# Designing a minibinder for a DUF4158 domain-containing protein

The starting design is a 69-residue helical minibinder that rests its second and third helices against a DUF4158 domain-containing protein from Rheinheimera nanhaiensis. Every structure and binding effect described here is a computational prediction, with no measurement behind it.

Target sequence: MSAPQVLTLYKRTVSAPQLSTLETKQLSSLSRLTPGDFALLTRRLRFSAAHEHRQLALAVLTDENNRKQPKTPIGFVQ

Starting design: PSPLERFLAEVEAKVRKEKPKLSPKELTNMGLDMAWNFADKQAGGIKEAMKIAAEASKAVSELVERILQ

The two are predicted to dock like this:
Amino acid sequence: MSAPQVLTLYKRTVSAPQLSTLETKQLSSLSRLTPGDFALLTRRLRFSAAHEHRQLALAVLTDENNRKQPKTPIGFVQ
Amino acid sequence: PSPLERFLAEVEAKVRKEKPKLSPKELTNMGLDMAWNFADKQAGGIKEAMKIAAEASKAVSELVERILQ
């Protein structure tokens, strides 16, 4: 997904009217996400309080993006 | 007062001002957006921002609940 697509879907998923600068920067770096990753996220959010949604979403999406193989191997980066 | 205490005072004022115009969900989401902007200003990077935002978001949620009771 493109960065604008990720940002739009994230805002809808966590019900955020605006994003912070650091949120936007972090999400824009997640180039390997798919719509399926957001389906997984939505299921995870059903079991959490609304005030936890944005931190959980960033953590889950970052983790899913980092599990995907890039063209250059970076799987040993923590 | 701490930076967080000043921030929460600002959230309270905003929530009370917007209370006649916004639903409980909209008030909570507005407050949470303010918490993430506060965290962004306090932190030097995303990991620290997420930690600060979690603390601020919980405090905002509790504050909004008290106002709406």

On the binder's second helix, W36 lies against target E23, R54, Q55 and L58, flanked by L32, D33 and D40. On the third, I46 touches target L22 and Q26, M50 touches target Q55, L58 and A59, and K58 and S61 meet target H51. Below, residues belong to the binder unless marked as the target's.

1. D40 sits against target S20, T21 and L22 and hydrogen-bonds to the backbone of the last, while S57 grazes target H51. How does D40T with S57Q compare with the starting design? It probably underperforms by a wide margin. No reliable complex emerges. Threonine may be unable to reproduce aspartate's backbone bond, though either mutation could be responsible.

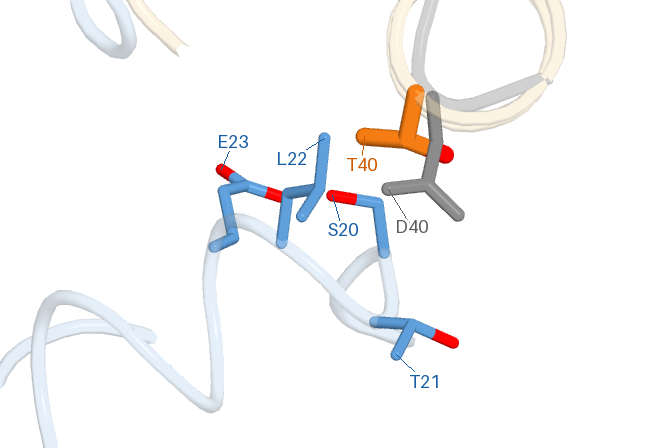
D40T near target S20, T21, L22 and E23, with the old side chain in gray, the new one in orange and the target's residues in blue. Each close-up shows one of several predicted models, with close polar atoms joined by dashes; only those that persist from model to model count as bonds in the text.

2. D40N swaps that same carboxylate for an amide, and A54V enlarges a third-helix residue that brushes target Q55. Does the pair weaken the interaction? Yes, predicted binding drops sharply. The binder's placement becomes uncertain. Asparagine keeps aspartate's shape, so the charge may matter, but crowding by valine is also possible.

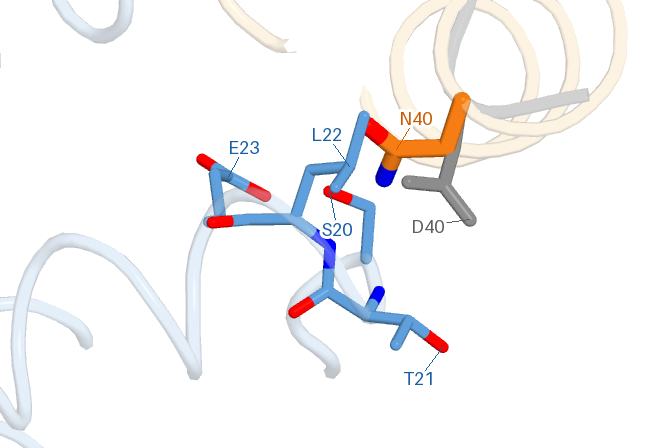
D40N near target S20, T21, L22 and E23.

3. E10, on the first helix, has no lasting target contact, and L32 leans on target H51. Does a candidate with E10K and L32Y at least equal the starting design? No, it is predicted to fall far short. With no dependable pose, the charge reversal and the larger ring cannot be judged separately.

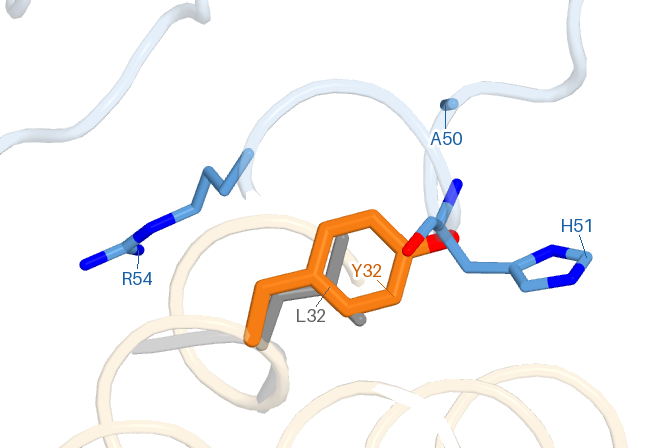
L32Y near target A50, H51 and R54.

4. On the third helix, K47 makes no steady target contact and A54 lightly touches target Q55. Do K47E and A54S together help or hurt? They are predicted to help, and this becomes the best design so far. E47 stays clear of the target and S54 still only grazes target Q55, although D40 gains a hydrogen bond to target S20. The mutated residues' own contacts do not explain the gain.

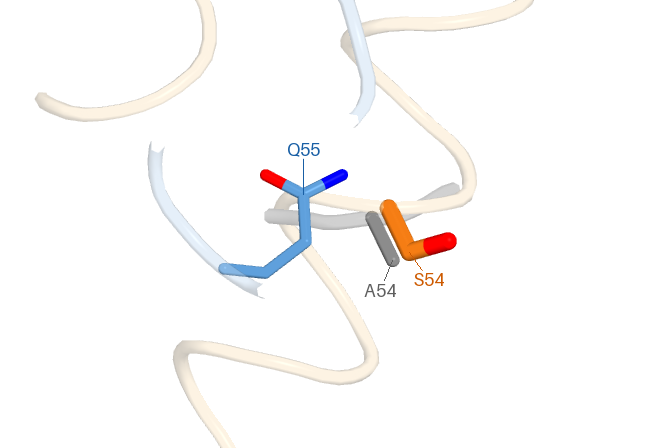
A54S beside target Q55.

5. D33 forms a salt bridge with target R54. Does D33S improve the fit at the interface? Yes, predicted binding improves greatly, and the mutation is kept. Serine hydrogen-bonds to target R54, rests against target P17 and bonds to the backbone of target Q18. A small hydroxyl apparently suits the space between the target's loop and arginine better than a carboxylate does, even at the cost of a salt bridge.

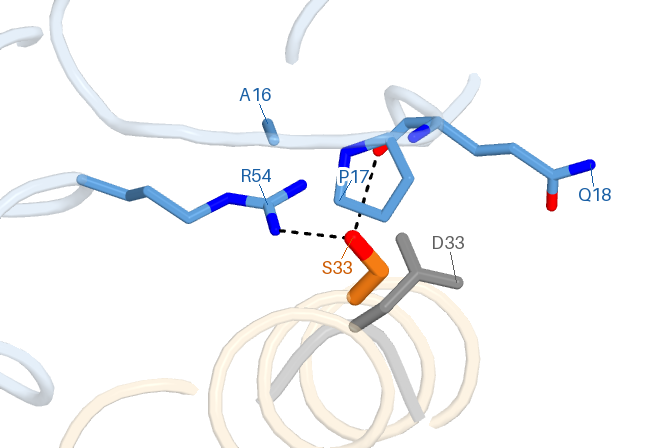
D33S near target A16, P17, Q18 and R54.

6. N37 skims target Q18, L19 and S20, and G45, in the loop before the third helix, skims target L22. How does N37Q with G45P compare with the best design so far? It probably outperforms it, and both mutations carry forward. Q37 hydrogen-bonds to target Q18 and lies against target S20, while P45 has no steady target contact. Nearby contacts shift, with D40 trading its bond to target S20 for one to target T21. Glutamine's reach and proline's stiffness could each contribute.

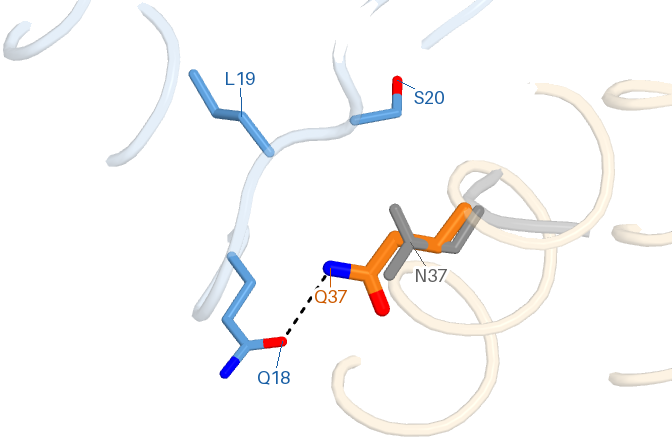
N37Q near target Q18, L19 and S20.

7. Q37 now bonds to target Q18, and D40 to the side chain of target T21 and the backbone of target T21 and L22. Do Q37F and D40M weaken the interaction? Yes, severely, according to the prediction. No convincing pose remains, plausibly because two greasy side chains cannot replace those hydrogen bonds.

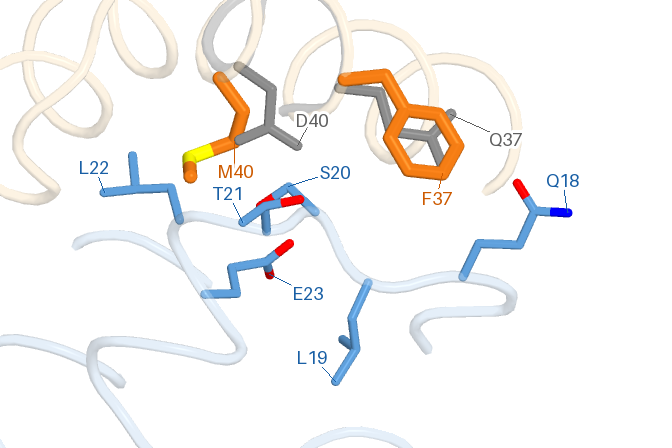
D40M and Q37F near target Q18, L19, S20, T21, L22 and E23.

8. Q37L alone replaces the amide that meets target Q18 and S20. Is this candidate at least as good as the best design so far? No, it is expected to bind far less well. Leucine touches both target residues but makes no hydrogen bond, suggesting that filling the space is not enough.

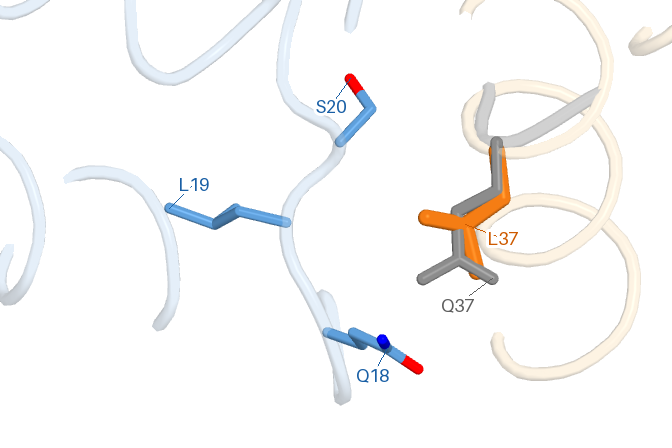
Q37L near target Q18, L19 and S20.

9. In the best design so far, S54 hydrogen-bonds to target Q55. Does reverting it with S54A help or hurt? Neither, as predicted binding is about the same, and S54 stays. Alanine only brushes target Q55, so the bond seems dispensable. K47E may thus have supplied the gain in candidate 4, but it was never tested alone.

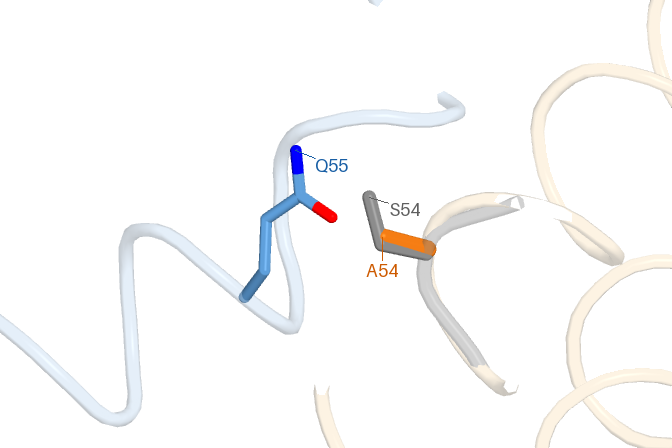
S54A beside target Q55.

10. D40E lengthens the acid bonded to target T21 and L22, and K58M removes the charge from a residue lying on target H51. Does the fit improve? No, computed binding worsens greatly. The model finds no trustworthy arrangement. An extra carbon may push the carboxylate past its partners, although K58M could share the blame.

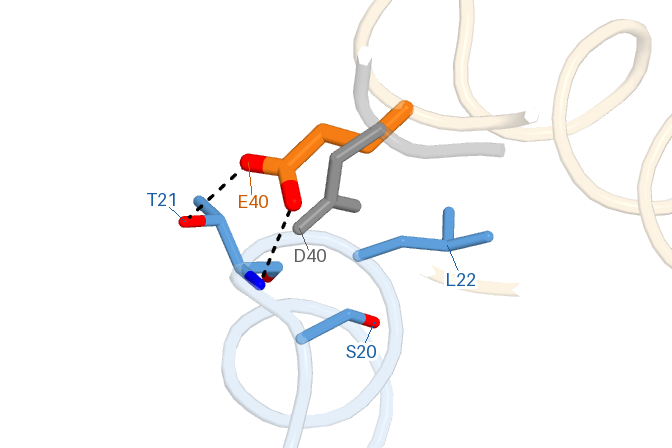
D40E near target S20, T21 and L22.

11. S33 links target P17, Q18 and R54, and D40 holds the backbone of target T21 and L22. How does S33T with D40M compare with the best design so far? It probably does far worse. The pose is again unresolved. Losing the carboxylate could account for this, so little can be said about threonine itself.

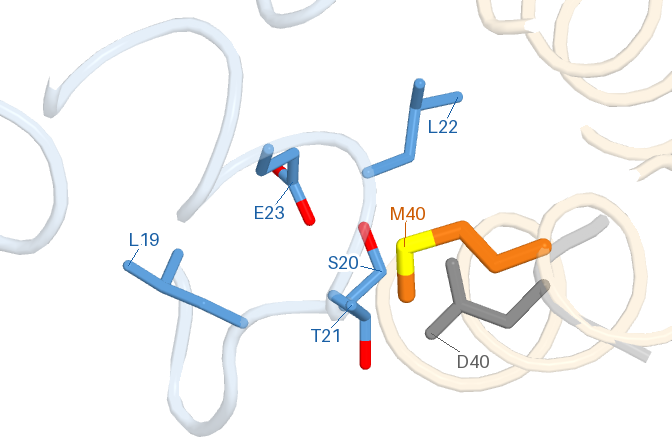
D40M near target L19, S20, T21, L22 and E23.

12. L32 contacts target A50 and H51, and S61 also touches that histidine. Do L32Y and S61A weaken the interaction? No, it is essentially unaffected in the prediction, and neither mutation is kept. Both new residues retain the contacts, and Y32 adds a hydrogen bond to the backbone of target H51. Tyrosine can apparently fit here, which casts suspicion on E10K in candidate 3, though the surrounding design has changed.

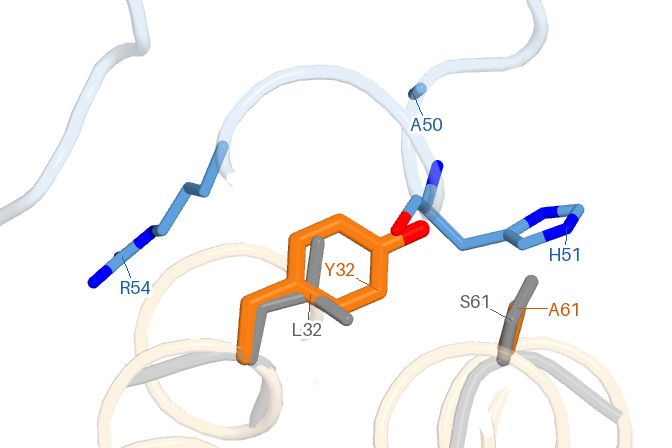
L32Y and S61A near target A50, H51 and R54.

13. K58 lies against target H51. Does K58R at least equal the best design so far? Yes, it is predicted to match it, and lysine stays. Arginine makes the same contact, so either long, positive side chain seems to serve.

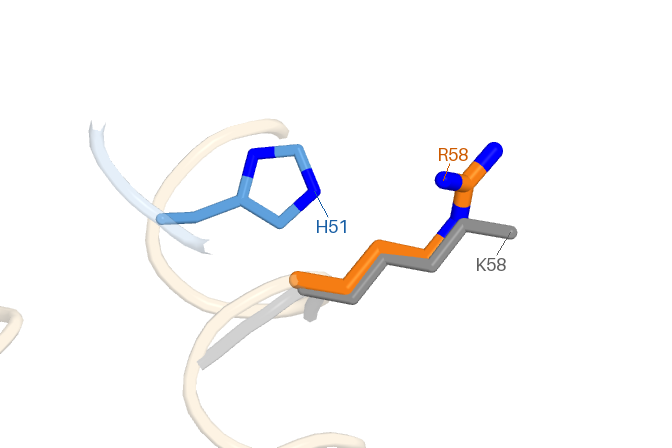
K58R beside target H51.

14. S33 touches target P17 and bonds to target Q18 and R54. Does S33F help or hurt? It is predicted to hurt badly. No credible complex forms in the model. The ring has no hydroxyl to make those bonds and is probably too large for the space.

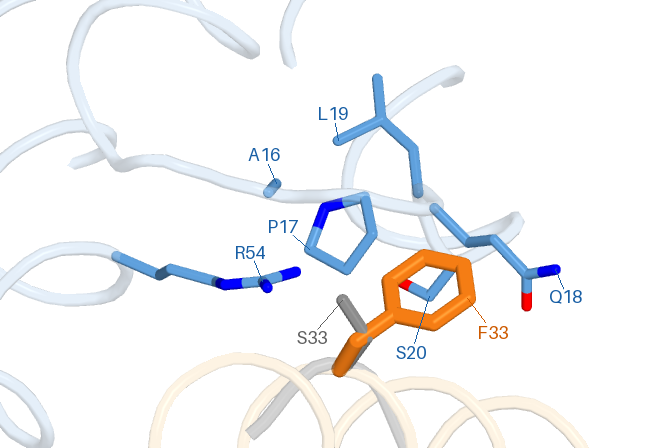
S33F near target A16, P17, Q18, L19, S20 and R54.

15. D40Y, on its own, replaces the aspartate bonded to target T21 and L22. Does it improve the fit? No, predicted binding is far worse. The binder has no well-defined placement. As with the other replacements here, the likely loss is a short carboxylate able to accept hydrogen bonds from neighboring backbone NH groups.

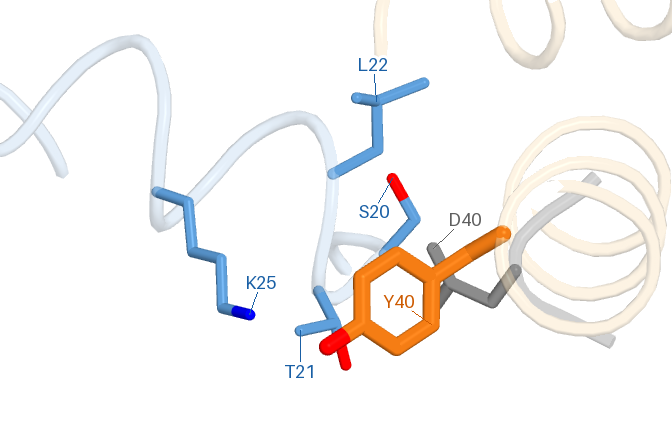
D40Y near target S20, T21, L22 and K25.

16. S33N puts an amide in place of the hydroxyl that bridges target Q18 and R54. How does it compare with the best design so far? It probably underperforms. Asparagine keeps only the contact with target P17. Q37 also loses its hold on target Q18 and S20, and N29 leaves target S15. Even modest extra bulk seems to push the loop away, consistent with aspartate's poorer showing here.

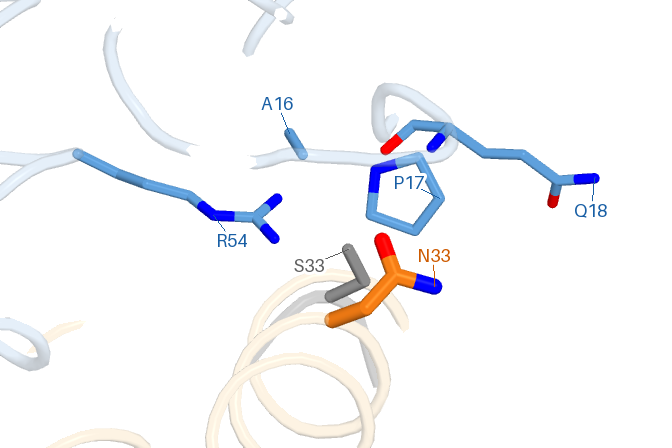
S33N near target A16, P17, Q18 and R54.

17. On the second helix, N29 rests on target S15 and M30 grazes target P17. Do N29V and M30F weaken the interaction? Yes, the predicted loss is large. No reliable pose is found. Valine removes a polar group and phenylalanine adds bulk beside the loop, but their effects cannot be separated.

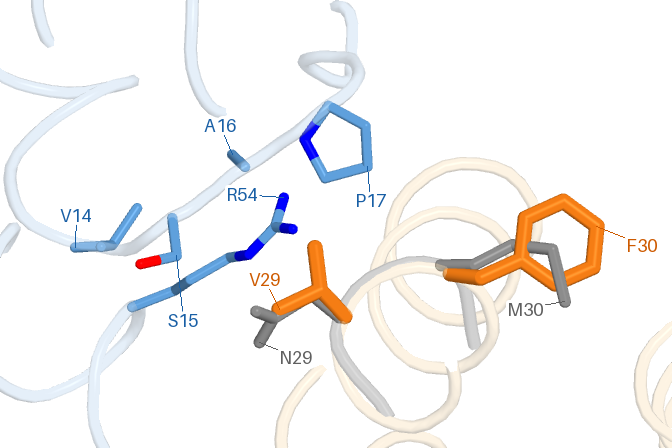
N29V and M30F near target V14, S15, A16, P17 and R54.

The best design overall is candidate 6, carrying D33S, N37Q, G45P, K47E and A54S. It has a confidently modelled interface and is predicted to bind far better than the starting design.

Final design: PSPLERFLAEVEAKVRKEKPKLSPKELTNMGLSMAWQFADKQAGPIEEAMKIASEASKAVSELVERILQ

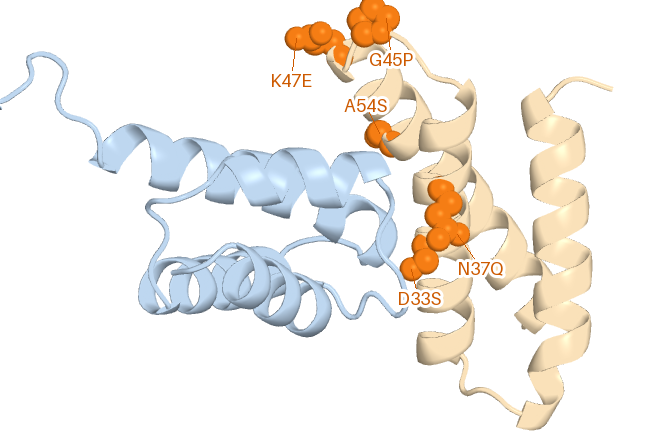
The final complex, with the target in pale blue, the binder in pale orange and side chains that differ from the start as orange spheres.

The predictions favor closely fitted polar side chains along the target's stretch from S15 to L22. They call for a small serine at binder position 33 to bridge target Q18 and R54, glutamine at 37 to bond to target Q18, and aspartate at 40 to meet the backbone of target T21 and L22. Alongside these, W36, I46 and M50 supply hydrophobic contact around target L22 and L58, though none was varied. The binder's positions 32, 54, 58 and 61 appear more forgiving, tolerating certain substitutions without gain. The predictions argue against bulk at 33, a hydrophobic side chain at 37, and replacing D40, since every candidate that did so fared far worse, although only D40Y was tested alone.